# Fitting a nanobody to an acidic face of glycine cleavage system H protein

How does a binder cover a surface where carboxylates lie beside valines and phenylalanines? Nonpolar groups gain from being shielded from water, while charged groups pay for it. This site on bacterial glycine cleavage system H protein presents both to a nanobody, across several strands and their adjoining loops. All structures and outcomes here are computed, and none is confirmed by experiment.

Target sequence: MNIPADLRYTKDHEWVRLENGVATIGITDYAQGELGDIVFVEMDVAEGDEVEAEAAFGTVEAVKTVSELFAPLAGTVESINEDLEDAPETVNSAPYGDGWMIRITTDDDGSGLMSAEEYAHMIGADS

Starting nanobody: QVQLVESGGGVVQPGRSLRLSCAASGFTLPIIISGWYRQAPGKQRELVASIISKTGRTNYADSVKGRFTISRDNSKNTMYLQMNSLKPEDTAVYYCAKWVRISRGETKRYWGQGTQVTVSS

In silico complex, binder last:
């Protein structure tokens, strides 16, 4: 199970990569494994929209279940990964890479989010 | 009280069409996704088509793409499945379903009772 050390994490299994005031957000390798094959991804936000921390920003439909996506941080939507409309399985194959979901501009430094070690402990992957 | 009622099923010959309806009532919490599922004898229930409540974007199983169309009339709280070019393989009980946000991070799926579609010559 892959949990990159340079990311921050939420209890809802989202990851955050913070670079120069821009947060790139997706779901973890653990979450995509638990959901199974993803067949549909929809973002409920658009570029320029403001989002609040912990507010839903989209929906993932897997073969057996539906899950909502929650913003780890407050900010303004900079961009949305439109490739997921045609290739939602990218979330399964590259959750930390091309499977990213939204980018937001934020002044939050992510200090309130989990470290990789804390997240690994939460999901029982620390050995 | 939450209720989903399917109608429009029946026995038809291959190549014909049917339109299923799903009337919804009693929903007080936000619906996230609505969909049609089907279950053939001896098989697992499978997703046929879904529609996102907020955006109206649709998704279809590969086996029905180009033949089936999901739609809705929000003024009547009714969802439809137009099934064209029906095949014997489409024979199943068809269920409508809605996923509802119960609370933050918690969803629940509600089912109708189902309507039988039989495609046979």
């Amino acid at each position: 199970m892959n949990i990159p050390a340079d990311l921050r994490y939420t209890k809802d299994h989202e990851w955050v990569r913070l670079e120069n005031g821009v947060a790139t957000i997706g779901i973890t390798d653990y979450a995509q494994g638990e959901l199974g094959d993803i067949v549909f991804v929809e973002m409920d936000v658009a570029e320029g929209d403001e989002v609040e921390a912990e507010a839903a920003f989209g929906t993932v439909e897997a073969v057996k279940t539906v899950s909502e996506l929650f913003a780890p941080l407050a900010g303004t939507v900079e961009s949305i990964n439109e490739d997921l409309e045609d290739a939602p399985e990218t979330v399964n194959s590259a959750p930390y890479g091309d499977g990213w979901m939204i980018r937001i501009t934020t002044d939050d430094d992510g200090s309130g989010l989990m470290s990789a070690e804390e997240y690994a402990h939460m999901i029982g992957a620390d050995s | 009280q939450v209720q989903l009622v399917e109608s429009g099923g029946g026995v038809v010959q291959p190549g014909r069409s049917l339109r299923l309806s799903c009337a919804a009532s009693g929903f007080t919490l936000p619906i996230i996704i609505s969909g049609w599922y089907r279950q053939a004898p001896g098989k697992q229930r499978e997703l046929v088509a879904s529609i996102i409540s907020k955006t109206g974007r649709t998704n279809y199983a590969d086996s029905v793409k180009g033949r089936f169309t999901i739609s809705r009339d929000n003024s009547k709280n009714t969802m439809y499945l137009q099934m064209n070019s029906l095949k014997p393989e489409d024979t199943a009980v068809y269920y409508c379903a809605k996923w509802v946000r119960i609370s933050r991070g918690e969803t629940k799926r509600y089912w109708g009772q189902g309507t039988q579609v039989t495609v046979s010559s």

Numbering runs sequentially along each chain, without an antibody scheme. Each round mutates the parent sequence, meaning the best nanobody so far.

## Round 1: arginine 104 to histidine

Q: In CDR3, Arg104 forms salt bridges with target Asp12 and Glu54 and rests on Phe70, close to target Lys11. What does histidine do here?

A: Predicted affinity increases, and the mutation is kept. His104 hydrogen-bonds to target Asp12 and still meets Phe70. Easing repulsion from target Lys11 may outweigh the lost salt bridges.

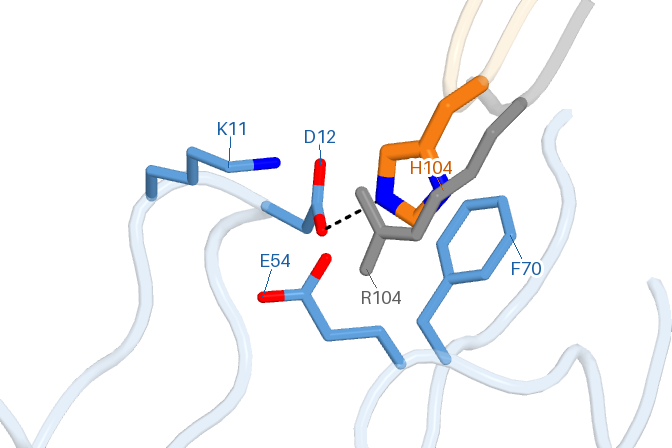
Arginine 104 (gray) to histidine (orange), with target Lys11, Asp12, Glu54 and Phe70 in blue. Dashes in these pictures mark polar contacts in a single prediction; the text follows the consensus of the predictions, so the two can differ.

## Round 2: histidine 104 to methionine

Q: Can methionine stand in for His104 against target Asp12 and Phe70?

A: The calculation strongly disfavors it, so histidine stays. No reliable complex emerges, perhaps because methionine cannot donate a hydrogen bond to the aspartate.

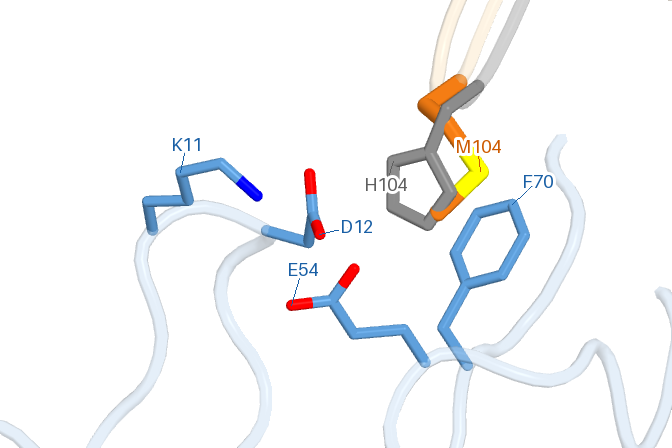
Histidine 104 to methionine, near target Asp12 and Phe70.

## Round 3: isoleucine 32 to tyrosine, threonine 107 to glycine

Q: Ile32 in CDR1 touches target Thr59 and Glu68, while Thr107 in CDR3 hydrogen-bonds to the backbone of target Val66. What if they become tyrosine and glycine?

A: The pair is predicted to be highly deleterious and is dropped. The binder cannot be placed with confidence. Crowding by the ring or loss of the hydrogen bond could be responsible.

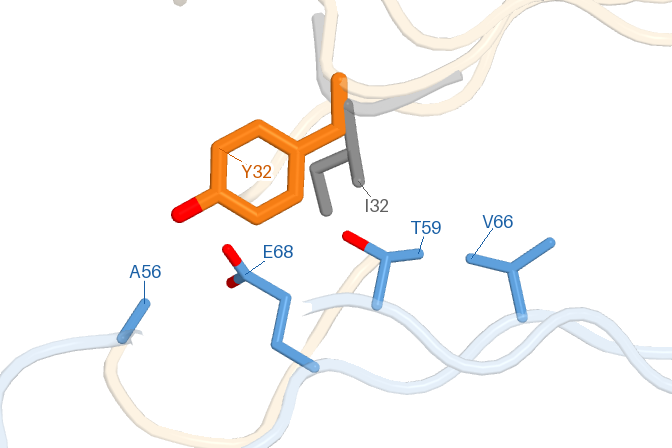
Isoleucine 32 to tyrosine, overlaid on the earlier pose near target Thr59 and Glu68.

## Round 4: isoleucine 32 to tyrosine, tryptophan 99 to phenylalanine

Q: Trp99 in CDR3 lies across target Lys64, Thr65 and Val66. How does phenylalanine there fare alongside the same tyrosine at 32?

A: Predicted affinity decreases sharply, and the parent sequence stands. The docking is uncertain. A smaller ring may cover less surface, but the tyrosine alone could explain the loss.

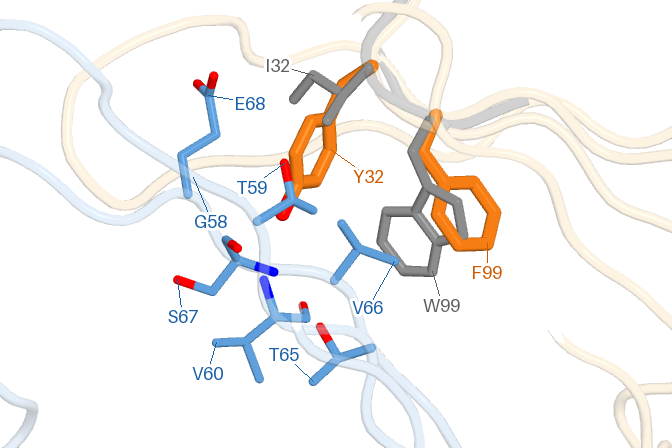
Isoleucine 32 to tyrosine and tryptophan 99 to phenylalanine, overlaid on the earlier pose near target Thr59, Val66 and Glu68.

## Round 5: threonine 55 to tyrosine, arginine 109 to glycine

Q: Thr55 in CDR2 hydrogen-bonds to target Glu42, and Arg109 in CDR3 to the backbone of target Lys64. What follows when they become tyrosine and glycine?

A: The calculation favors the pair, and both carry forward. Tyr55 lies against target Asp44 and bonds to its backbone, while Gly109 has no lasting contact. Binder Leu47 reaches target Phe40 as binder Ile52 leaves it. The ring's reach may help, but neither mutation is tested alone.

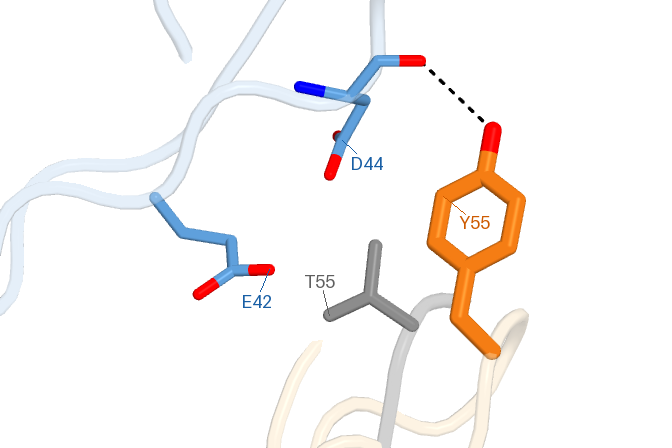
Threonine 55 to tyrosine, with target Glu42 and Asp44.

## Round 6: isoleucine 33 to asparagine, glycine 105 to isoleucine

Q: Ile33 in CDR1 contacts target Thr59 and Glu61, and Gly105 in CDR3 grazes target Asp12 and Phe70. How do asparagine and isoleucine compare?

A: Together they are expected to reduce affinity greatly, and neither is kept. No dependable arrangement appears, possibly through lost nonpolar packing at 33, added bulk at 105, or both.

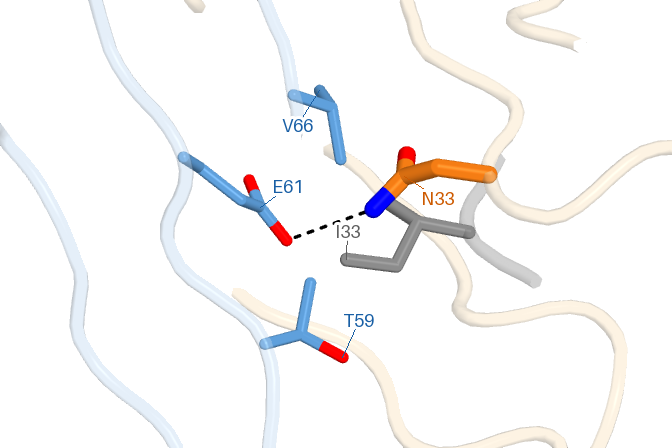
Isoleucine 33 to asparagine, beside target Thr59, Glu61 and Val66.

## Round 7: isoleucine 32 to tyrosine, tryptophan 99 to arginine

Q: Binder Ile32 now touches target Glu68, and binder Trp99 still covers target Lys64 through Val66. What about tyrosine and arginine, respectively?

A: This combination is heavily disfavored by the calculation and set aside. Its binding mode is unresolved. Arginine might repel target Lys64, though the tyrosine again prevents a separate verdict.

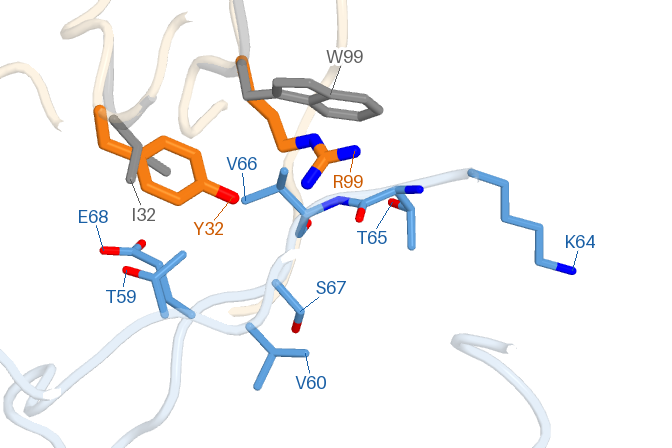
Tryptophan 99 to arginine and isoleucine 32 to tyrosine, overlaid on the earlier pose near target Lys64, Val66 and Glu68.

## Round 8: glycine 105 to tyrosine

Q: Binder Gly105 only brushes target Asp12 and Phe70. What happens with a tyrosine ring there?

A: Predicted affinity decreases steeply, so glycine remains. No convincing complex forms. The loop probably needs either glycine's small size or its backbone freedom.

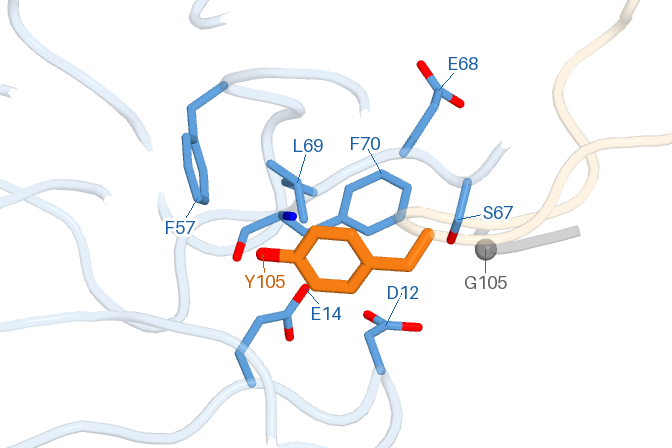
Glycine 105 to tyrosine, overlaid on the earlier pose near target Asp12, Glu68 and Phe70.

## Round 9: isoleucine 52 to tyrosine, histidine 104 to leucine

Q: Ile52 in CDR2 leans on target Glu42, while binder His104 bonds to target Asp12 and touches Glu54 and Phe70. What do tyrosine and leucine bring?

A: They are predicted to be strongly deleterious and are discarded. Tyr52 adds a hydrogen bond to target Glu61 as binder Asn59 loses its own, and Leu104 retains only target Phe70. Losing the aspartate bond may matter, as in round 2, but either mutation could contribute.

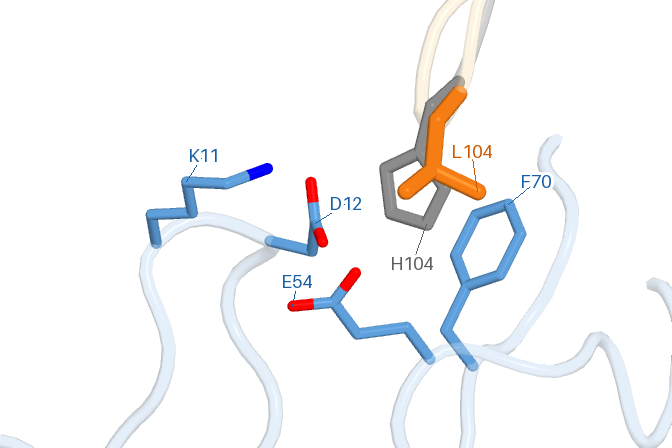
Histidine 104 to leucine, with target Asp12, Glu54 and Phe70.

## Round 10: isoleucine 32 to lysine

Q: Binder Ile32 sits against target Glu68. How does a positively charged lysine fare there?

A: It is expected to reduce affinity severely, and isoleucine stays. The model finds no trustworthy placement. Compact nonpolar packing seems to count for more here than an opposite charge.

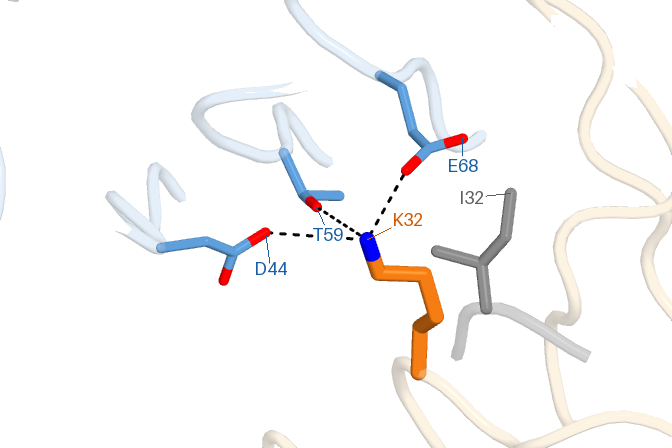
Isoleucine 32 to lysine, near target Asp44, Thr59 and Glu68.

## Round 11: isoleucine 52 to asparagine

Q: Binder Ile52 rests against target Glu42. What does a polar asparagine change?

A: Predicted affinity increases greatly, and Asn52 joins the parent sequence. It touches the same glutamate, while a few contacts disappear elsewhere, so the contacts do not explain the gain. An amide may simply suit a neighboring carboxylate better than a hydrocarbon does.

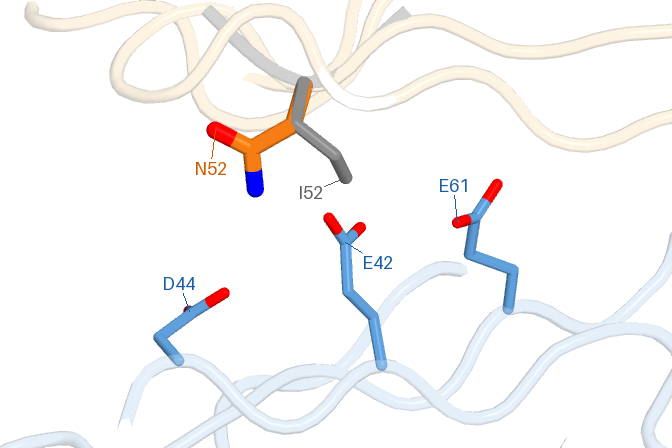
Isoleucine 52 to asparagine, among target Glu42, Asp44 and Glu61.

## Round 12: isoleucine 32 to phenylalanine

Q: Can phenylalanine, also nonpolar, take over from binder Ile32 against target Glu68?

A: The calculation disfavors it, and it is not kept. Phe32 reaches both target Val66 and Glu68, but binder Asn52 and Trp99 lose packing with target Glu42 and Lys64, respectively. The larger ring may shift the surrounding interface.

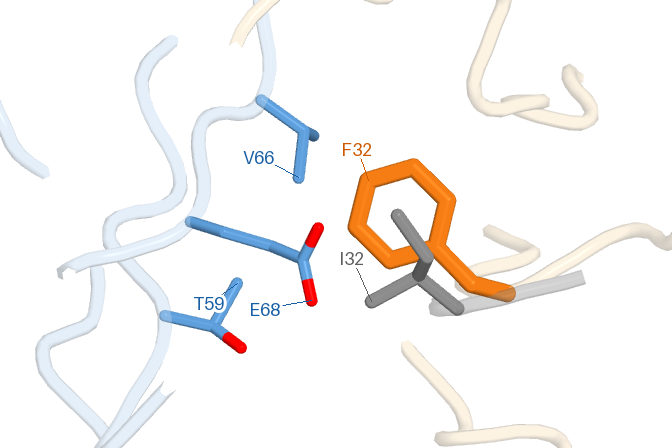
Isoleucine 32 to phenylalanine, with target Thr59, Val66 and Glu68.

## Round 13: asparagine 59 to tyrosine

Q: Asn59 in CDR2 contacts target Phe40. What comes of placing tyrosine beside that ring?

A: A large decrease in predicted affinity leaves the parent sequence unchanged. Tyr59 still meets target Phe40, but framework Leu47 loses target Val39 and Phe40, suggesting that the ring displaces existing packing.

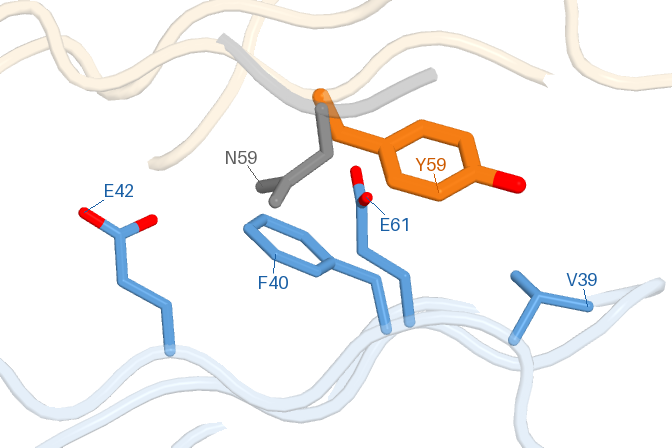
Asparagine 59 to tyrosine, beside target Val39 and Phe40.

## Round 14: serine 50 to phenylalanine

Q: Ser50 in CDR2 hydrogen-bonds to target Glu61. How does phenylalanine compare?

A: It is predicted to be very deleterious, so serine is retained. Phe50 presses against target Phe40 and Glu61, probably covering the carboxylate while depriving it of a partner.

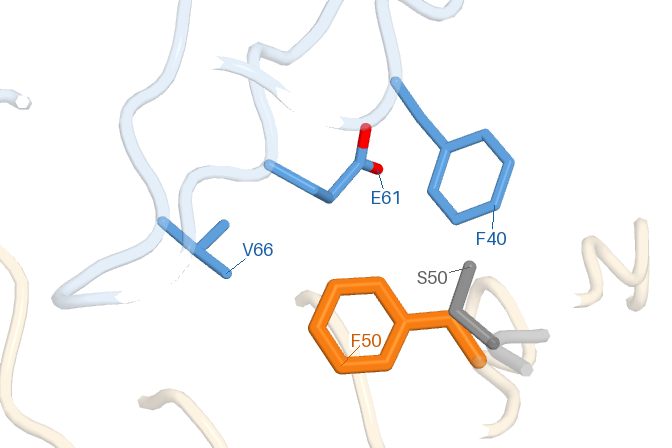
Serine 50 to phenylalanine, near target Phe40, Glu61 and Val66.

## Round 15: isoleucine 33 to histidine

Q: Binder Ile33 now lies against target Glu61 and Val66. What if histidine takes its place?

A: The mutation is strongly disfavored by the calculation and dropped. His33 keeps target Val66 and bonds to Glu61, as does binder Tyr37, but binder Ser50 loses its bond there. The new hydrogen bonds apparently cannot make up for disturbing the original fit.

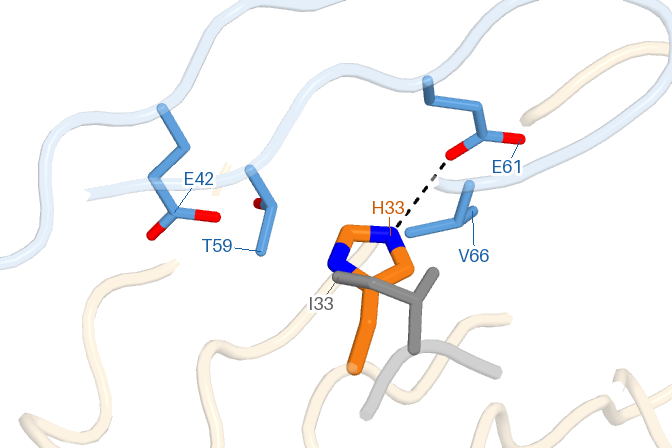
Isoleucine 33 to histidine, with target Glu61 and Val66.

## Round 16: asparagine 59 to lysine

Q: Binder Asn59 still touches target Phe40. What does lysine do in this position?

A: It is expected to enhance affinity and is carried forward. Lys59 keeps that contact and forms salt bridges with target Glu42 and Glu61. Its slender chain likely fits where tyrosine's ring intrudes, delivering charge to both acids.

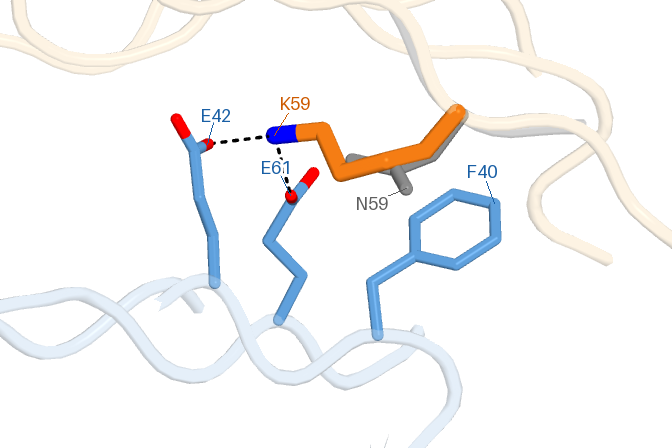
Asparagine 59 to lysine, among target Phe40, Glu42 and Glu61.

## Round 17: isoleucine 33 to glutamate

Q: With Lys59 now in the binder, how does glutamate serve in place of Ile33, against target Glu61 and Val66?

A: Predicted affinity decreases drastically, and isoleucine remains. Glu33 sits near target Glu42 and Glu61, which probably repel it, and framework Tyr37 and Arg45 lose contact with target Val63.

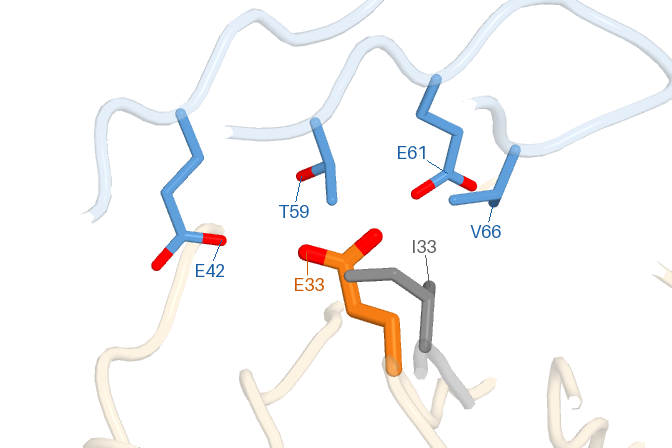
Isoleucine 33 to glutamate, near target Glu42, Glu61 and Val66.

## What this target wants from a binder

The best design carries Asn52, Tyr55, Lys59, His104 and Gly109, and the calculation strongly favors it over the start.

Final sequence: QVQLVESGGGVVQPGRSLRLSCAASGFTLPIIISGWYRQAPGKQRELVASINSKYGRTKYADSVKGRFTISRDNSKNTMYLQMNSLKPEDTAVYYCAKWVRISHGETKGYWGQGTQVTVSS

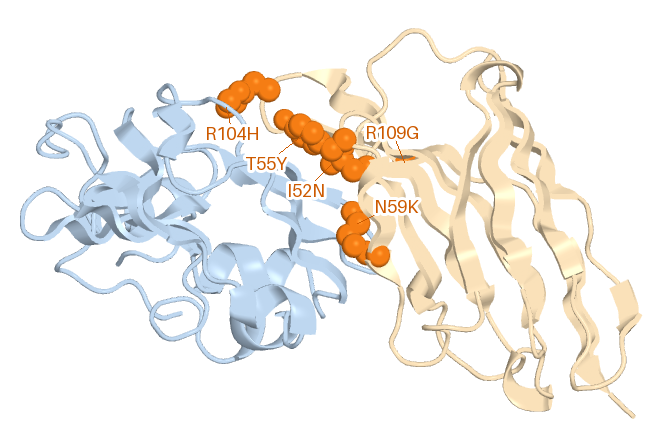
The final complex, with the target pale blue, the binder pale orange and side chains that differ from the start as orange spheres.

The predictions favor a polar, positive CDR2 facing target Glu42, Asp44 and Glu61. That means small hydrogen-bond donors at binder positions 50 and 52, with Arg57 and Lys59 supplying salt bridges. Tyr55 is supported only in combination with Gly109. At 104, histidine does best among the residues tried, bonding to target Asp12 while touching Phe70.

The models also favor keeping compact, nonpolar Ile32 and Ile33 in the binder, even beside acids, along with Gly105. Binder Trp99 covers target Lys64 through Val66, Arg101 pairs with target Glu68, Thr107 bonds to the backbone of target Val66, and Leu47 rests on target Val39 and Phe40, although no round isolates their contributions.

The calculations argue against aromatic rings at binder positions 32, 50, 59 and 105, lysine at 32, polar or acidic side chains at 33, and purely nonpolar ones at 104. Even on this acidic surface, positive charge is predicted to help only in particular places.